The target is a DNA-binding transcriptional regulator of the MarR family, from Hyphomicrobiales bacteria. The site of interest spans a helical surface and the neighboring strands and loops, mixing small hydrophobic side chains with polar and charged ones.

Target sequence: MKVDERQTVPVGSGLGEAGSSAGGSMRILPAQDDLQALSKAIRRIVHVMETRSKAISRSVGLTTSQIVILQGVADLGEVTTNALSRYADLTPATVVVTLEKLEGRGLVERYRNVVDRRIVHTRLTPAGRDVLAAAPSLLPDEAAAMLAALPAGERAGLVSAVRNLADMMEATGSVLPAPTGS

The binder is a helical, 73-residue minibinder with this starting sequence: SLEERIEESAERFEELAELGEYYYEVRDGFARIARVYLALEDKGGESEALEAEFERLRAEFQALYDEVMAARQ

Predicted complex (target, then binder):
């Protein structure tokens, strides 16, 4: 293990917390505890979502990509390939292949835009809506019930905080500098 | 291989999709290739009829690609 001279100082910084609350002082120590707690919470949420996504896939007999695309059609309404590509974070070609499979199963259908016939839209069929209605939601029922039981102000605050965090992570996620230790 | 051929057609499709012109013809052309690709995948690549249709559709799509690219010069 290489010793990083700048990284060997944190022990002394912990003892100076009272001084660090003054203006212009280092803010790392108090924020570091919050960032660590946040990172752990995110990891736990991601794990639950991954596990649940696999269970839903098995329940409805669709792949993860197929479910995400089907959800995108439901959430966005009459959508284009490019809109689904952005929603699902999949290449346009992957979206088209996935839509062909869903159309072959009778879960979606395509039609041309009436005003601009160059545009092709996708919508759910009744069978597609039935499949989604039968699928367990990504948010577990018990968690949804707990969130619904919160006072409205508390629930709104939680939703806003999570949305803001997601926006922050998306804005910087593709610009991450290469880690020094790889 | 079957995967290499669908990937090649996918690259052509994505180039055309960024241009925004001929959107229906571009999407429908690639969608037809994808449909036959999925049918071939279901049969483990073992269908002369589907193989022939796959190559025919890929040739048609390549011609569309060439036509669109020539028109933009």
């Amino acid at each position: 293990m290489k010793v990083d001279e700048r990284q060997t100082v944190p022990v002394g910084s912990g003892l100076g917390e009272a001084g660090s609350s003054a203006g212009g002082s280092m803010r790392i120590l108090p924020a570091q505890d919050d960032l660590q707690a946040l990172s752990k919470a995110i990891r736990r949420i991601v794990h639950v979502m991954e596990t649940r996504s696999k269970a839903i896939s098995r329940s409805v007999g669709l792949t993860t990509s197929q479910i995400v695309i089907l959800q995108g059609v439901a959430d966005l309404g009459e959508v284009t390939t490019n809109a689904l590509s952005r929603y699902a974070d999949l290449t346009p070609a992957t979206v088209v292949v996935t839509l062909e499979k869903l159309e072959g199963r009778g879960l979606v259908e395509r039609y041309r835009n009436v005003v601009d016939r160059r545009i092709v839209h996708t919508r759910l069929t009744p069978a597609g809506r039935d499949v989604l209605a039968a699928a367990p939601s990504l948010l577990p029922d018990e968690a949804a019930a707990m969130l619904a039981a919160l006072p409205a102000g508390e629930r709104a605050g939680l939703v806003s905080a999570v949305r803001n965090l997601a926006d922050m992570m998306e804005a910087t996620g593709s610009v991450l500098p290469a880690p020094t230790g790889s | 291989s079957l995967e290499e051929r669908i990937e090649e057609s996918a690259e052509r499709f994505e180039e055309l999709a960024e241009l925004g012109e001929y959107y229906y013809e571009v999407r429908d052309g690639f969608a037809r290739i994808a449909r036959v690709y999925l049918a071939l995948e279901d049969k483990g690549g073992e269908s002369e009829a589907l193989e022939a249709e796959f190559e025919r559709l890929r040739a048609e799509f390549q011609a569309l690609y060439d036509e669109v690219m020539a028109a933009r010069q």

All structures and outcomes here are computed predictions, plausible but never checked by measurement. Each trial makes a mutation in the template, meaning the best design so far.

## Trial 1: R35N

R35, on the binder's second helix, lies against target E100 and forms salt bridges with E100 and E103, close to the target's positive R110. Compared with the template, the binder carrying R35N shows a large loss of predicted affinity.

No reliable bound arrangement emerges. Asparagine is short and neutral, so it probably cannot replace arginine's pairing with the glutamates. R35 stays.

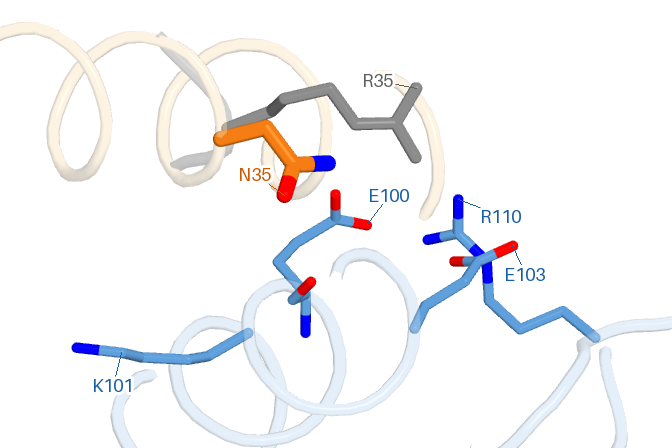
R35N overlaid on the template's pose near target E100, E103 and R110, with the old side chain in gray, the new one in orange and target residues in blue. In every panel, a dashed line is a polar contact in that particular model; some don't hold up in repeat predictions, and the text doesn't count them.

## Trial 2: A10V

A10, on the binder's first helix, only grazes target A93. The prediction places A10V far below the template.

The variant has no convincing placement on the target. A branched valine may need more room than this spot offers, and it also suits helices less well than alanine. The mutation is dropped.

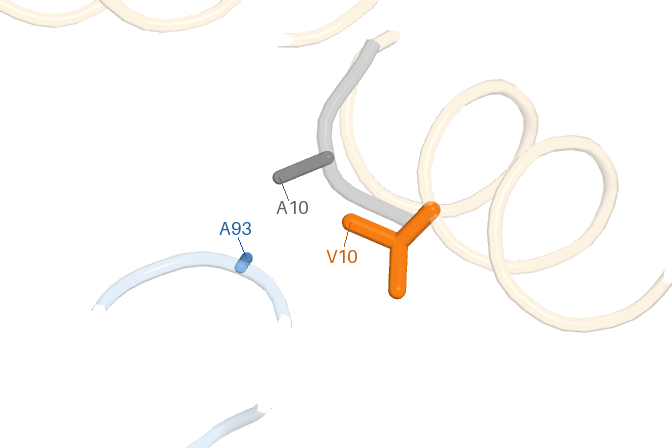
A10V beside target A93.

## Trial 3: Y24F

Binder Y24 hydrogen-bonds to target R112, rests against R112, R118 and V120, and pairs its backbone with that of R118. After Y24F, predicted binding is sharply reduced.

The complex can no longer be modelled with confidence. Only a hydroxyl has been removed, which suggests that the ring's polar tip matters in these arginine-rich surroundings. The template keeps its tyrosine.

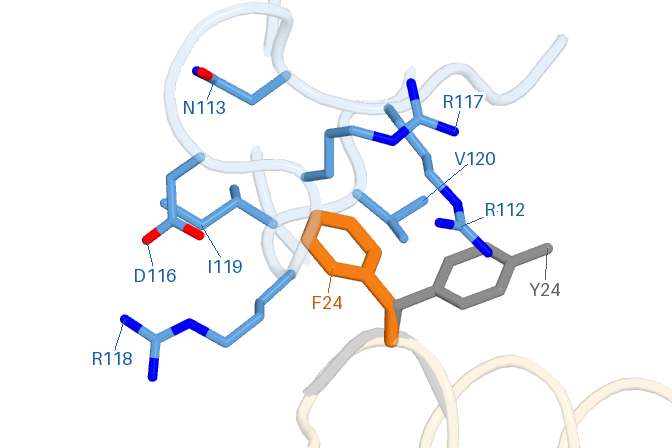
Y24F overlaid on the template's pose, with target residues including R112, R118 and V120.

## Trial 4: R35Y

This mutation puts an aromatic ring in place of the binder arginine that pairs with target E100 and E103. In prediction, R35Y is a major setback.

The binder finds no well-defined position. Tyrosine offers bulk and a hydrogen-bonding group, but these apparently cannot stand in for a flexible, positive side chain. The template is unchanged.

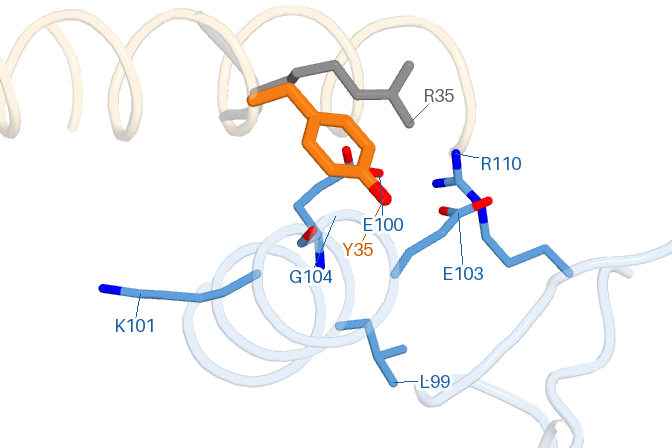
R35Y overlaid on the template's pose near target E100, E103 and R110.

## Trial 5: E14D

E14, on the binder's first helix, touches target A93 and hydrogen-bonds to its backbone and to T91. As a result of E14D, predicted affinity increases.

D14 keeps only the bond to the A93 backbone. Elsewhere, binder A17 settles against target P92, and binder Y24 loses its hydrogen bond to target R112, so that bond alone may not explain the Y24F result. The shorter acid plausibly lets the first helix sit closer. E14D joins the template.

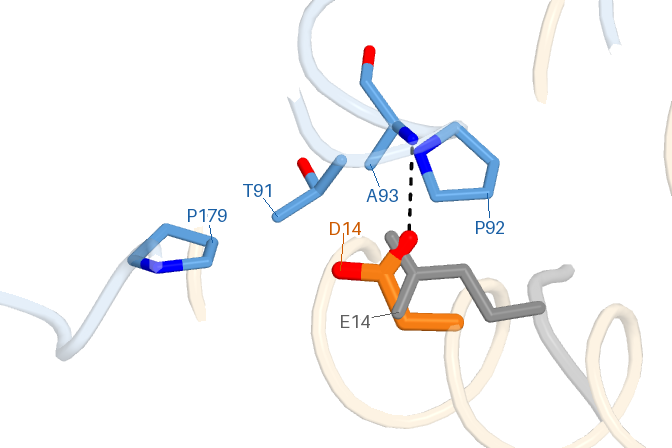
E14D with target T91, P92 and A93.

## Trial 6: R35Y with D14 in place

In the updated template, binder R35 still lies along target E100 and forms a salt bridge with it. The sequence containing R35Y is predicted to bind far more loosely.

This time the contacts can be read, and Y35 makes only glancing contact with E100. That supports the idea that the charge pair is what tyrosine fails to replace. R35 is retained.

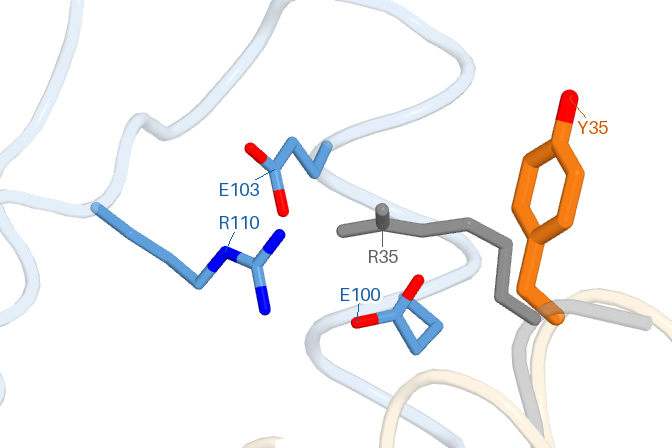
R35Y in the D14 template, near target E100, E103 and R110.

## Trial 7: L38Q

L38, further along the binder's second helix, leans on target E100 and K101. Relative to the template, the L38Q binder shows a steep drop in computed affinity.

There is no dependable model of the bound variant. Glutamate and lysine have charged tips but hydrocarbon stems, which leucine probably covers better than polar glutamine can. L38 stays.

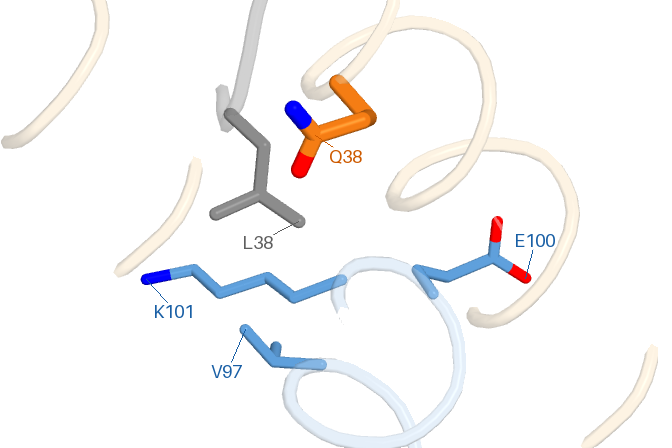
L38Q with target V97, E100 and K101.

## Trial 8: R27V

Binder R27 began with a hydrogen bond to target T81 and sat near R110, but in the current template it simply rests on target V120. Modelling places R27V above the template.

V27 preserves the V120 contact, and binder Y22 now meets target N82. A compact hydrophobic residue likely serves V120 well enough without bringing positive charge toward the target's arginines. The template now carries E14D+R27V.

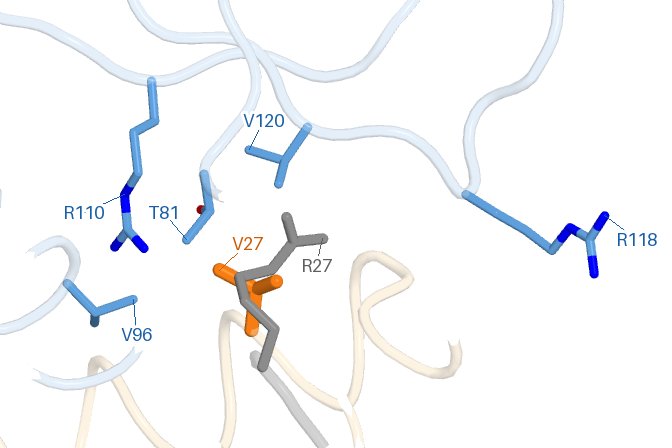
R27V with target residues including T81, R110 and V120.

## Trial 9: R35E

Here the charge is reversed at binder R35, which forms a salt bridge with target E100 and lies near target R110. Modelled binding after R35E is greatly reduced.

E35 puts a negative charge next to E100, presumably turning attraction into repulsion. Like asparagine and tyrosine, it points to a need for positive charge here, despite the nearby R110. The mutation is not kept.

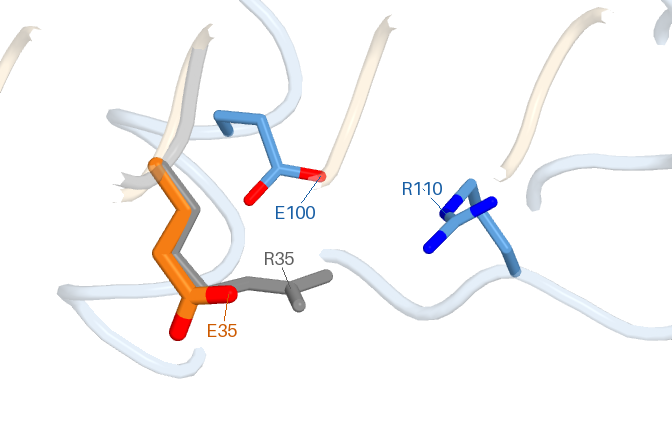
R35E with target E100 and R110.

## Trial 10: S9D

S9, on the binder's first helix, has no lasting contact with the target. S9D comes out as an essentially neutral change in predicted binding.

D9 does not engage the target either, which is probably why the added charge matters so little. The template keeps S9.

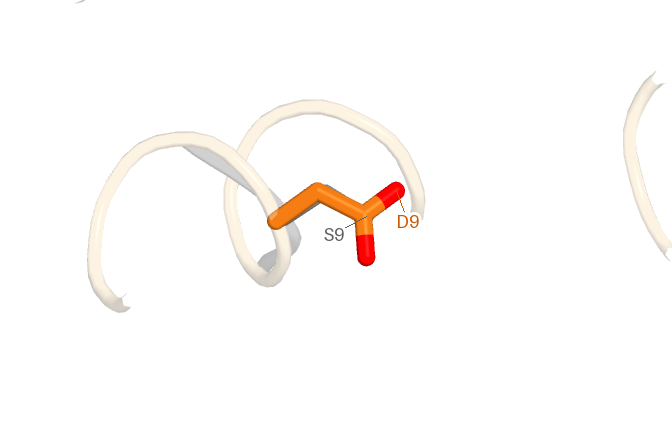
S9D, with no target residue close enough to be drawn.

## Trial 11: A17Y

The small side chain of binder A17 sits against target P92. With A17Y, expected affinity decreases.

Y17 reaches target T81, N82 and P92 and hydrogen-bonds to the N82 backbone, but binder V27 loses touch with target V120. The large ring may win its local contacts by nudging the rest of the binder out of place. A17 stays.

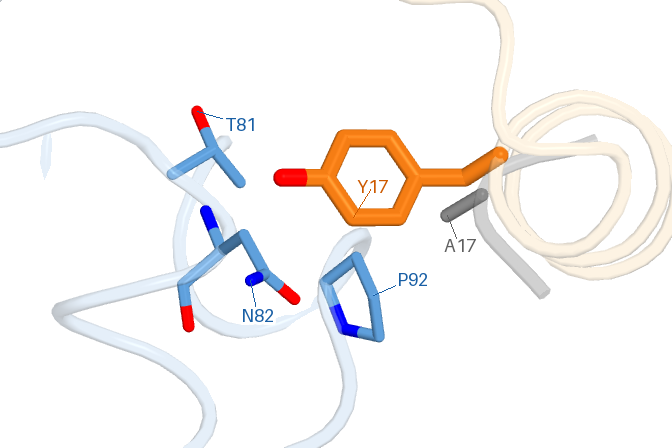
A17Y with target T81, N82 and P92.

## Trial 12: Y22P

Y22, in the loop between the binder's first two helices, lies against target N82. The sequence containing Y22P is predicted to bind more tightly.

P22 itself only brushes target N82 and V120. The gains appear nearby: binder A17 makes a backbone hydrogen bond to N82, and binder E21 now touches and hydrogen-bonds to target T80. Proline restricts the backbone and may hold the loop in a shape that presents these neighbors well. Y22P is carried forward.

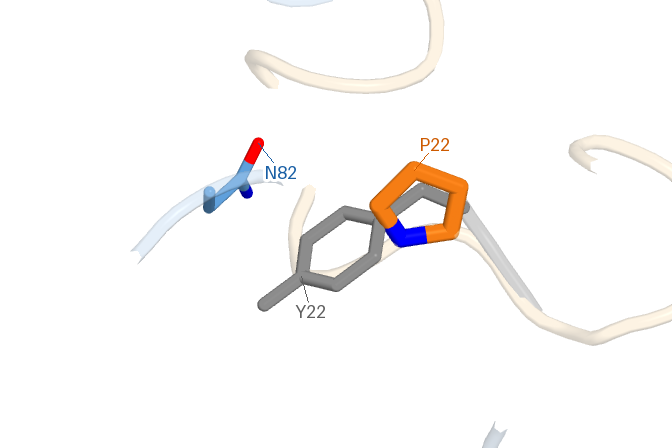
Y22P beside target N82.

## Trial 13: A17I

Binder A17 now combines its contact with target P92 and a backbone hydrogen bond to N82. Against the template, the binder carrying A17I shows a loss of predicted affinity.

I17 still meets P92, but the N82 bond is gone. Binder F13 also parts from target T81, and binder E21 from target T80. As with tyrosine, extra bulk seems to disturb the surrounding fit, and alanine remains.

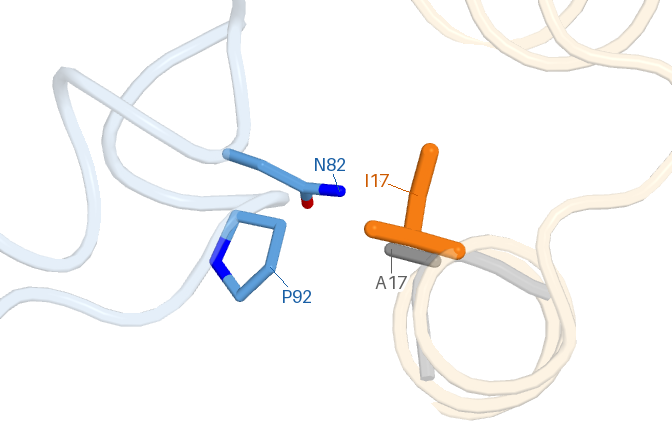
A17I with target N82 and P92.

## Trial 14: E21V

E21, in the binder's loop, nestles against target T80 and N82, hydrogen-bonding to T80 and to the backbone of T81 and N82. The calculation puts E21V below the template.

V21 keeps just a faint contact with N82. Binder Y24 gains contact with target R118, while binder V27 leaves target V120. Valine's side chain cannot form hydrogen bonds, so the loop likely loses a polar anchor. E21 stays.

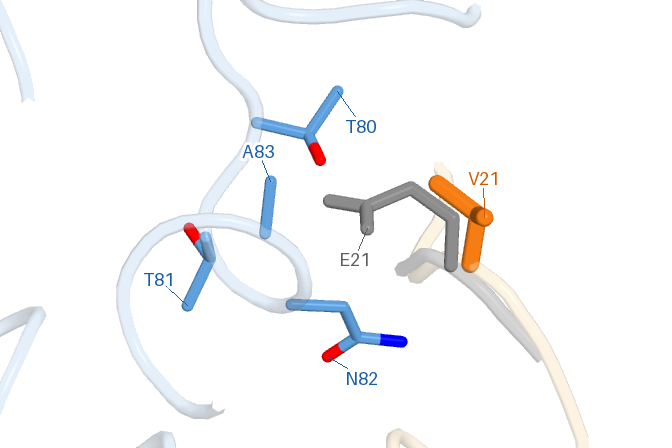
E21V with target T80, T81, N82 and A83.

## Trial 15: Y23D

Y23, also in the binder's loop, rests against target R118. After Y23D, predicted binding is about unchanged.

D23 still contacts R118, and binder Y24 now leans on it too. Both an aromatic ring and an acid can partner arginine, which may explain the even trade. The template keeps Y23.

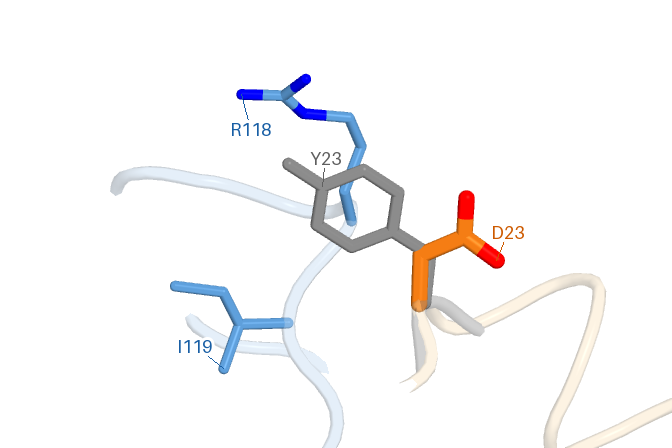
Y23D with target R118 and I119.

## What this target wants

The best design carries E14D+R27V+Y22P. It is predicted to bind far better than the start, with a confidently modelled interface.

Final sequence: SLEERIEESAERFDELAELGEPYYEVVDGFARIARVYLALEDKGGESEALEAEFERLRAEFQALYDEVMAARQ

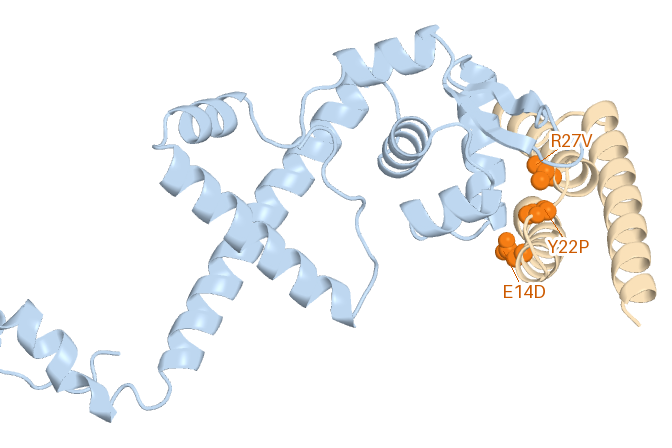
The final complex, with the target in pale blue, the binder in pale orange and the side chains changed by E14D+R27V+Y22P as orange spheres.

The predictions favor a hydrophobic center with polar anchors around it. Binder F13 and F30, neither mutated here, together cover target P92, A93, V96 and V97. On the binder's second helix, the preferred residues are arginine at 35 to pair with target E100, leucine at 38 against E100 and K101, tyrosine at 24 beside R112, and valine at 27 on V120. Binder D28, also untested, forms a salt bridge with target R110.

On the binder's first helix and loop, the predictions favor a short acid at 14 for the backbone of target A93, alanine at 10 and 17, glutamate at 21 to hydrogen-bond with target T80 through N82, and proline at 22. Binder positions 9 and 23 tolerate aspartate.

They disfavor extra bulk at binder positions 10 and 17, losing the positive charge at 35 or the hydroxyl at 24, a polar replacement at 38, and a nonpolar one at 21.